The target is a MIR domain-containing protein from Digenea.

Target sequence: MWSLFQLLVVVAIIAEKQVTCGSVFKLVHPDLGIRLHSHEVQYGSGSGQQSVTGVKDAIDGNSYWQVLERNGSPQCIRGRVIKCGQKVRLLHVSTRKFLHSHHFQSPLSGNYEVSAFGEDGVGDEGDDWQVLCDGPHWLRSSRIRLKHISTEGYLHVSGRQYNRPITGQYEISAISRSSGAAYWEASEGVYLKPTQTSAHQNDSGVHDEL

Starting binder sequence: MIVKTLAGEIYNIEFKSPRLTEIGRFMLKKYPKGDYDSIPKYIKKNKVDKAELLIIVRFAFYDDMDAYKELRK

Folding the sequences together gives this model.
Amino acid sequence: MWSLFQLLVVVAIIAEKQVTCGSVFKLVHPDLGIRLHSHEVQYGSGSGQQSVTGVKDAIDGNSYWQVLERNGSPQCIRGRVIKCGQKVRLLHVSTRKFLHSHHFQSPLSGNYEVSAFGEDGVGDEGDDWQVLCDGPHWLRSSRIRLKHISTEGYLHVSGRQYNRPITGQYEISAISRSSGAAYWEASEGVYLKPTQTSAHQNDSGVHDEL
Amino acid sequence: MIVKTLAGEIYNIEFKSPRLTEIGRFMLKKYPKGDYDSIPKYIKKNKVDKAELLIIVRFAFYDDMDAYKELRK
């Protein structure tokens, strides 16, 4: 039989793992140890947009992404918990472009091309991804899938590697059928702890002031 | 970690990275005091990359991109 103290500890542990709007983290393919990466190298085919690739280097500074609300939504409420099924955008921290997809063919596999798109945090509907997970909320260290809204493709590691100019990096594309290569986990980063959805109104006496 | 931005907003953030915690703690100590000479030296000595600095500026200095540009170069 659980005491009130034990129940409160369990709730606090679950809340600590919740991914929230505005948080910044690396996305890791858990089985391959490949992190979602981008930098200012454009595709030579397809859209010509900035490339998105996979890297195994755990210290890679170009693997940080910020989760934000879908395109056209009100501004991200920092600390709001991301729900399973929710539509989000992922902003590449270093280049300020959104993770993006479209019907262009990816260079190696021919699946849907995945790119980084936009200027100064302004993009379009091709930036929207649905977070698919088993619980009610996206939890850090839990497997999720990212389904592109417009193409319905799943973000995945195709298994193909580039030769030049990004030798050794893995092709990231969006595939129309989900597979084990389409699972991702939110890993190291800076996470905003969950806040109450009632905009700091406190019916329970809880305050988040210092 | 509780952070108060220059705009007065208060966030409760958690670094899931010992390295980001170390960088953040150093910069939050030095920047408000105007110790701008020690920050570029720290960045160079510890090989703080662009993304790591941007993360700290976004969370600790409320997206002060002028500060980012000064600290970067």

All structures and effects described here are computational predictions, and none has been confirmed by experiment.

The first design carries N12E in strand 2 of the binder, and computed binding is essentially unchanged. Both residues pair with target K193 through a backbone hydrogen bond. The glutamate adds a salt bridge to that lysine, while binder K16 loses its packing against target R140. The new charge pair brings no net benefit, and the starting binder remains the parent sequence.

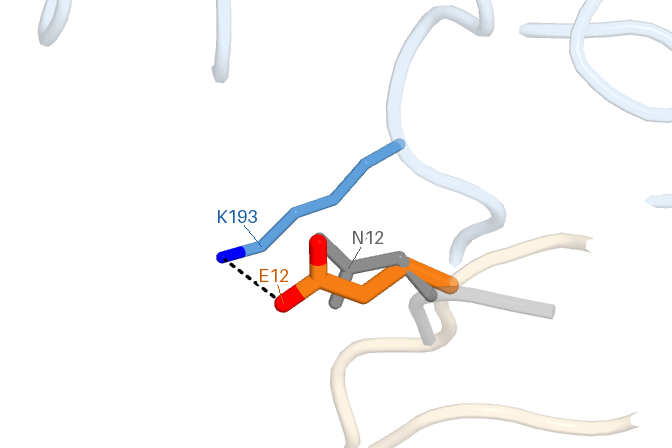
N12E beside target K193, with the old side chain in gray, the new one in orange and target residues in blue. Throughout, dashed lines are the polar contacts of just the one model drawn; the text goes by what most predictions agree on, which may be fewer bonds.

With R58E in helix 3, computed binding goes up. The arginine lies near another positive side chain, target R96, whereas the glutamate forms a salt bridge with target R78 and a hydrogen bond with target Q66. Replacing repulsion with attraction probably explains the gain, despite a lost contact between binder I13 and target V190. R58E enters the parent sequence.

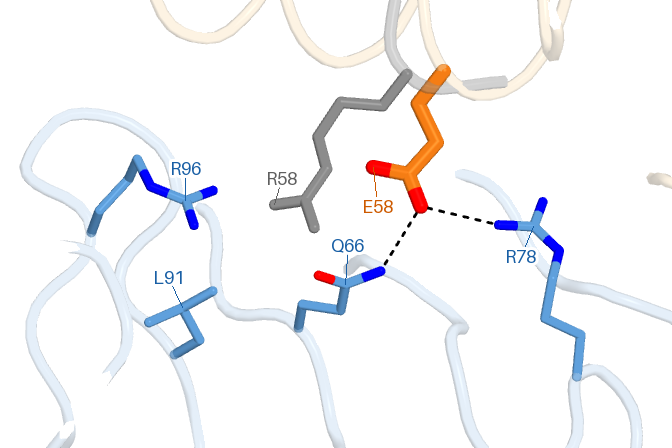
R58E with target Q66, R78, L91 and R96.

The design combining P32K in helix 1 with D49S in a loop is expected to be a stronger binder. Position 32 has no consistent contact with the target, and either residue at 49 only grazes target G61. The contacts do not explain the gain, and neither mutation can be credited alone. Both are carried forward.

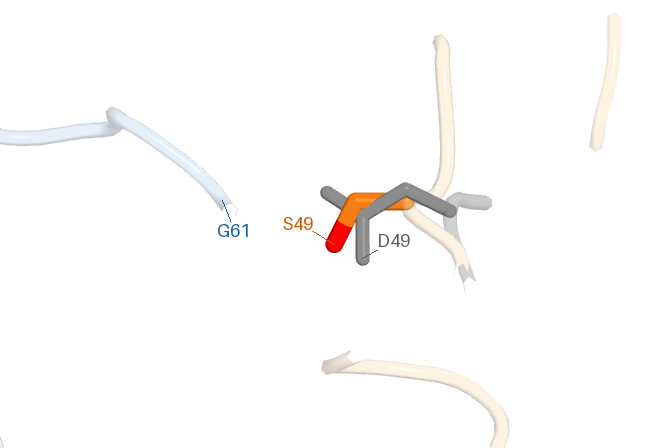
D49S next to target G61.

Pairing K16L in strand 2 with S49N leaves computed binding about level. The leucine removes a positive charge near target R140 while keeping the contacts with target R140 and Y191 and the backbone hydrogen bond to target G189. Binder N49 rests more fully against target G61. These changes bring no evident advantage, and the parent sequence stands.

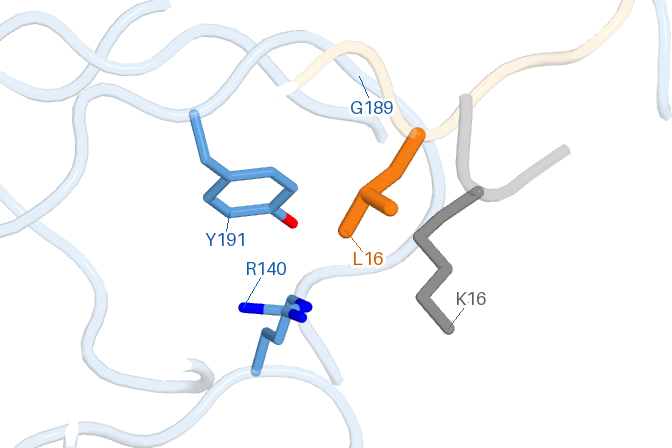
K16L with target R140, G189 and Y191.

When I13V in strand 2 accompanies S17N in the following loop, computed binding goes down. The shorter valine only skims target V190 and L192, hydrophobic residues that isoleucine can reach. Binder N17 trades the serine's hydrogen bond to target E188 for one to target Y64, and binder L20 leaves target G189. Either mutation could be responsible, and neither is kept.

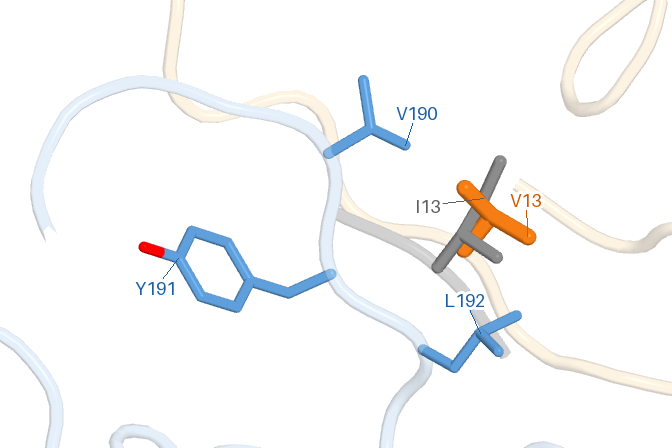
I13V near target V190, Y191 and L192, with the earlier binder superimposed on the new pose.

Y11F in strand 2 and F59V in helix 3 together give what is expected to be a much weaker binder. Without its hydroxyl, residue 11 loses a hydrogen bond to target R78. Binder V59 still meets target V24 and V190 but no longer reaches L192. The binder moves, gaining some contacts while losing those with target Y64, V93 and S94 made by its L20, L54 and K50, respectively. Both mutations may contribute, and both are dropped.

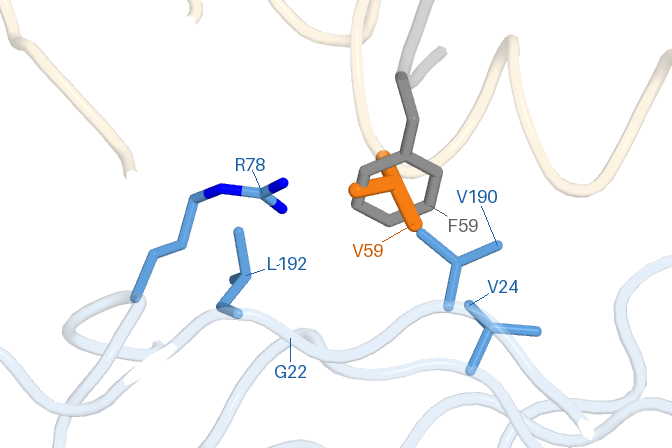
F59V among target G22, V24, R78, V190 and L192.

On its own, N12D makes computed binding go down. Like glutamate, aspartate keeps the backbone pairing and adds a salt bridge to target K193, and binder K16 again loses its packing against target R140. This time the binder also changes position. The shorter side chain may form the bridge only at some cost to the overall fit, so N12 stays.

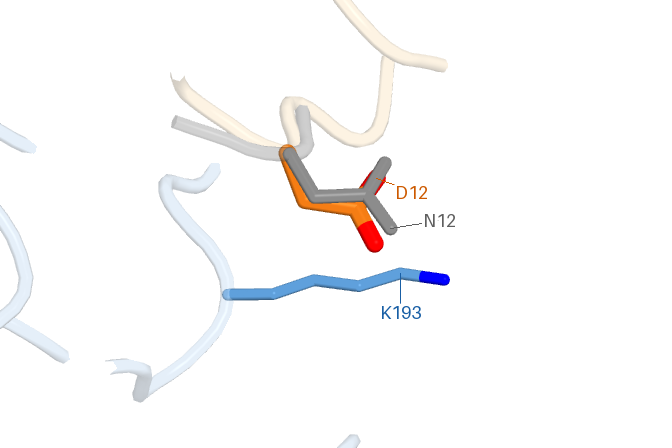
N12D and target K193, with the earlier binder superimposed on the new pose.

For S17N with F59H, computed binding goes down sharply. In the parent sequence, S17 hydrogen bonds to target E188 and F59 covers target V24, V190 and L192. The variant cannot be placed reliably on the target, so its contacts are unknown. A polar histidine plausibly suits that hydrophobic patch poorly, although S17N may share the blame. The pair is discarded.

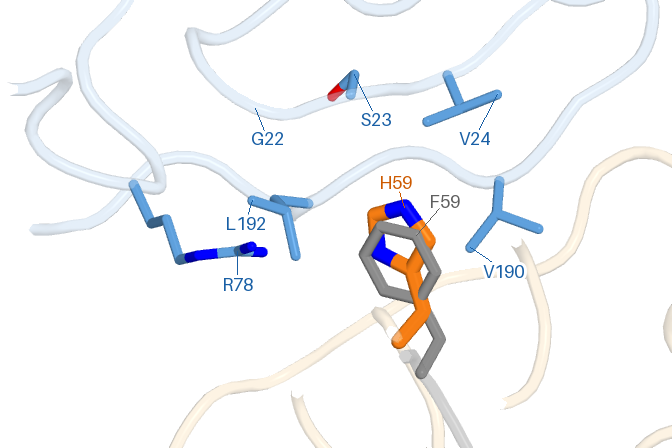
F59H with target G22, S23, V24, R78, V190 and L192.

A design with both N12D and S17N is expected to be a far weaker binder and is not retained. Binder D12 again bridges to target K193, but N17 makes only glancing contacts and lacks the hydrogen bond to target E188. The binder settles differently, bringing its R72 near the like charge of target R96. The loss exceeds that of N12D alone, which suggests that replacing S17 has its own cost.

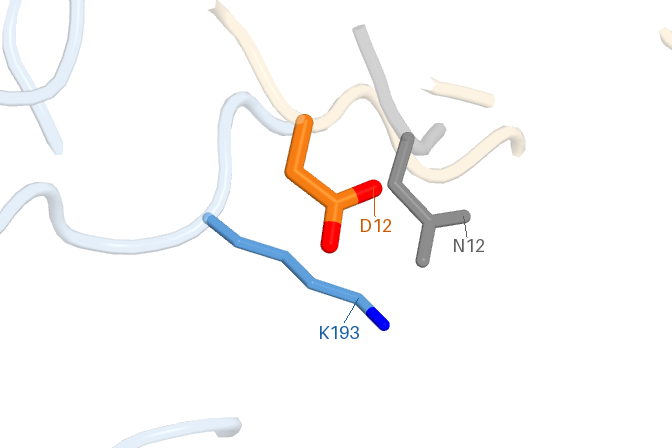
N12D beside target K193.

Combining K16L with S17N sends computed binding down steeply. L16 preserves the lysine's packing and backbone pairing, while N17 hydrogen bonds to target Y64 in place of E188. The binder is displaced, and its K50 and E58 lose hydrogen bonds to target S94 and Q66, respectively. Because K16L is tolerated alongside S49N, S17N is the likelier cause. The parent sequence is unchanged.

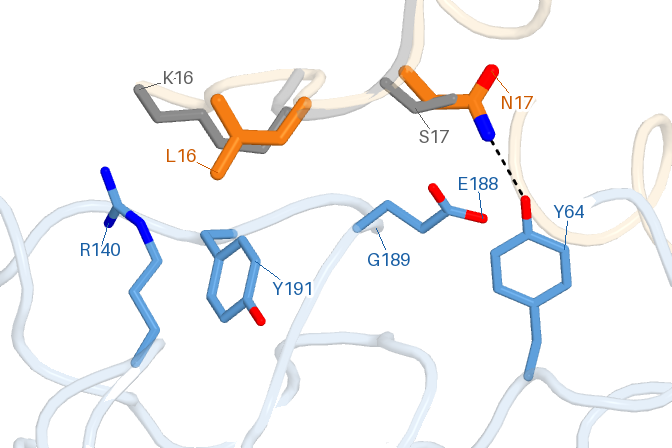
K16L and S17N with target Y64, R140, E188, G189 and Y191.

With E52D and F59I, both in helix 3, the design is expected to be a weaker binder. Either acid at 52 only brushes target Y64. Isoleucine retains the phenylalanine's hydrophobic partners and adds target S23, but the binder repositions: its R19 gains bonds to target Y64 and E188, while its K50 and L54 release target S94 and V93. A branched side chain may fit here less well than a flat ring, though E52D is not excluded. Neither is adopted.

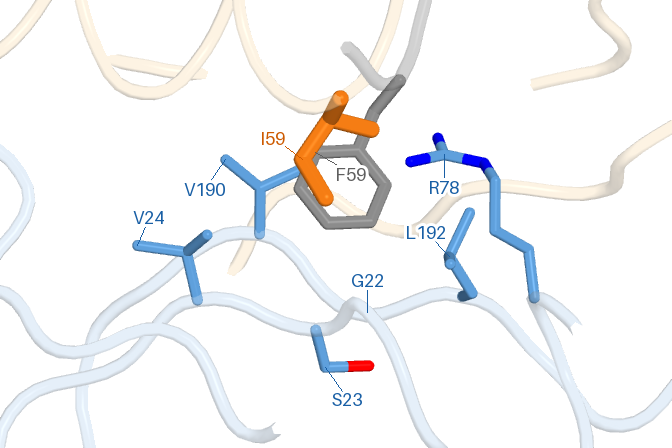
F59I near target S23, V24, R78, V190 and L192, with the earlier binder superimposed on the new pose.

For F59P alone, computed binding goes down by a large margin, and the mutation is rejected. No dependable arrangement of the complex emerges, so new contacts cannot be assigned. Proline removes the ring that covers target V24, V190 and L192, and it lacks the backbone NH that a helix uses for hydrogen bonding. Both effects could contribute.

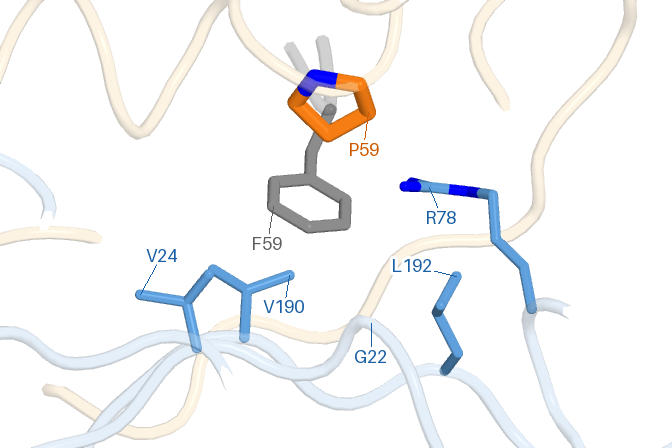
F59P near target G22, V24, R78, V190 and L192, with the variant superimposed on the earlier design's pose.

S49Y is expected to give a stronger binder. Where serine scarcely reaches target G61, tyrosine lies along target D60, G61 and N62, and covering this loop with a broad ring probably accounts for the gain. Elsewhere, binder L28 meets target L210 and binder K16 moves away from target R140. Y49 joins the parent sequence.

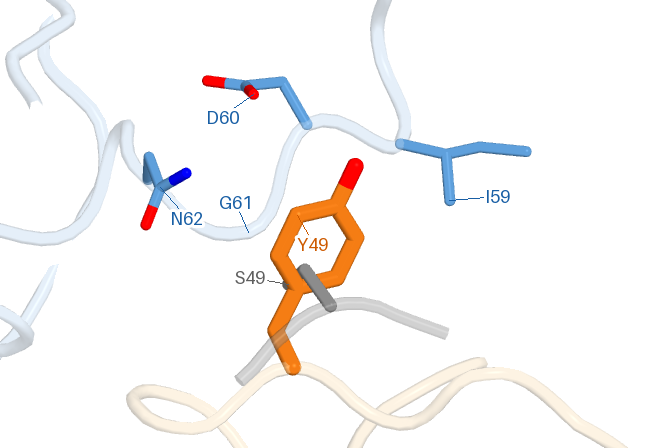
S49Y with target I59, D60, G61 and N62.

After I55F in helix 3, computed binding goes down markedly. Both side chains touch target V24, Y64 and V190, but with phenylalanine the binder sits differently, and its F15 and R25 lose contact with target L210. The ring is probably too bulky for a site that isoleucine already fills. New contacts between binder Y49 and target I59 do not compensate, and I55 is retained.

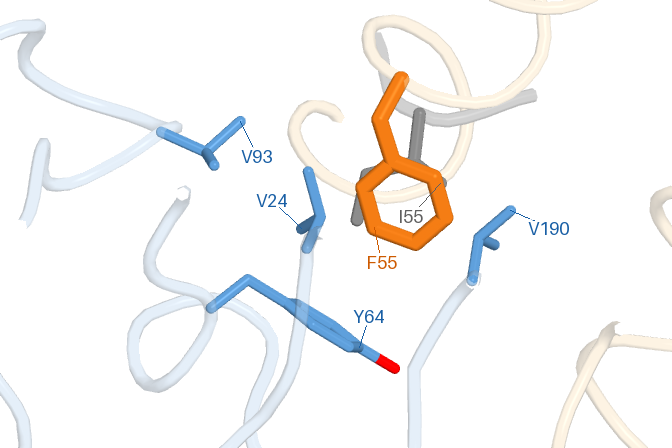
I55F among target V24, Y64, V93 and V190.

Introducing P40K in helix 2 together with Y62G in a loop makes computed binding go up. Position 40 has no lasting target contact before or after, and the glycine gives up the tyrosine's hydrogen bond to target D208. Binder K16 returns to target R140 as binder E14 loses its salt bridge there, and binder R25 leaves target L210. These contacts offer no clear reason for the improvement. Both mutations pass into the parent sequence, with their separate effects unresolved.

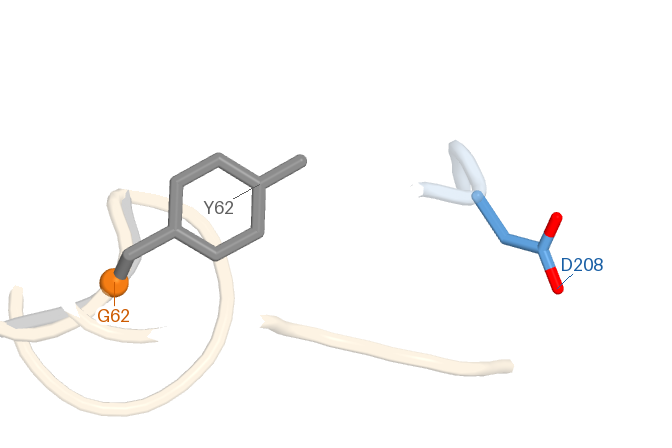
Y62G and target D208.

The design carrying Y49G and F59R is expected to be a much weaker binder. Glycine abandons the contacts with target D60 and G61. Arginine hydrogen bonds to the backbone of target G22, but keeps only V190 of the target's hydrophobic patch and puts a positive charge near target R78. Binder E58 also loses its bonds to target Q66 and R78. Both mutations plausibly do harm, and neither is kept.

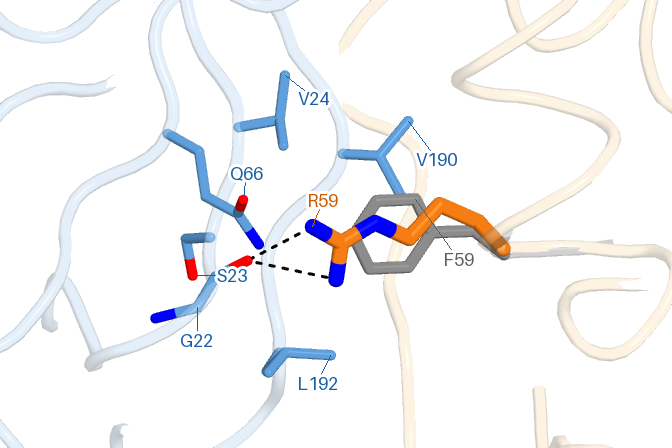
F59R with target G22, S23, V24, Q66, V190 and L192.

With I2V in strand 1, computed binding holds steady. Neither side chain engages the target consistently, which fits the neutral result of this conservative change. The parent sequence keeps I2.

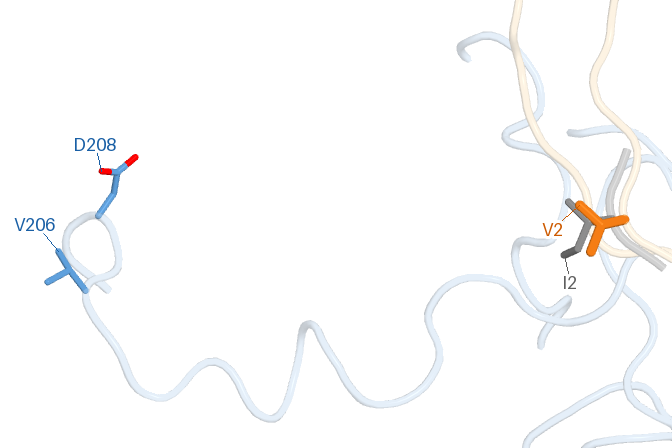
I2V with target V206 and D208.

When I2T is combined with E58P, computed binding goes down heavily. Position 2 still has no persistent target contact, whereas proline at 58 forfeits the salt bridge to target R78 and the hydrogen bond to target Q66. The binder reorients, and its Y49, K50 and A51 lose contacts with target D60, S94 and V93, respectively. Lost polar bonds and a distorted helix 3 are the likely causes, although an effect of I2T on the fold cannot be ruled out. The pair is set aside.

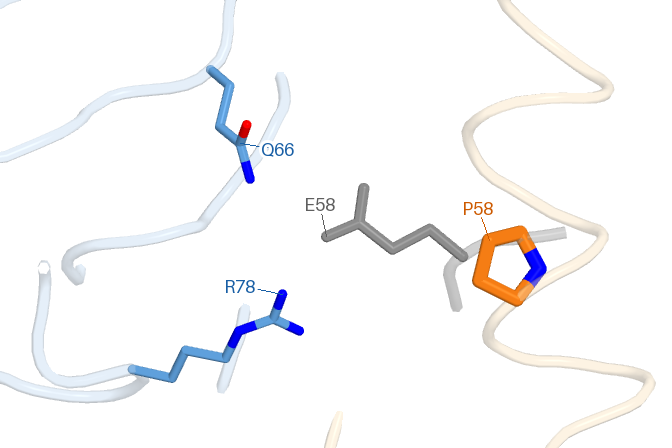
E58P with target Q66 and R78.

The best design overall carries P32K, P40K, D49Y (by way of serine), R58E and Y62G, and it is expected to be a far stronger binder than the starting sequence.

Final binder sequence: MIVKTLAGEIYNIEFKSPRLTEIGRFMLKKYKKGDYDSIKKYIKKNKVYKAELLIIVEFAFGDDMDAYKELRK

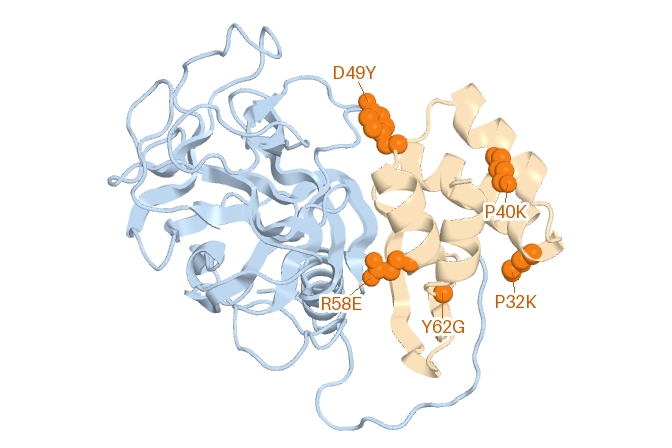
The whole final complex, with the target in pale blue, the binder in pale orange and the side chains that differ from the start as orange spheres.

The predictions favor a binder that holds this target through strand 2 and helix 3. In the confidently modelled final complex, binder N12, E14 and K16 pair through their backbones with target K193, Y191 and G189, respectively. Binder Y11, I13 and F15 supply large hydrophobic side chains over target V190 and L192, and Y11 also hydrogen bonds to target R78. An acidic residue at binder position 12 offers nothing despite its salt bridge, since glutamate leaves computed binding level and aspartate lowers it. At position 17 the predictions favor a small serine bonded to target E188, as every design with asparagine there fares worse, though always alongside another mutation.

On helix 3, the favored residues are isoleucine at 55 and phenylalanine at 59, which share the hydrophobic surface around target V24 and V190, and glutamate at 58, which complements target R78 and Q66. Binder K50, A51 and L54 add contacts with target V93 and S94, and a tyrosine at 49 extends the interface over target D60 and G61. The predictions argue against a positive charge at 58, a bulky ring at 55, smaller or polar replacements at 59, and proline at 58 or 59. Binder K32, K40 and G62 arrive in designs with better computed binding, but they make no consistent target contact and their individual value remains unknown.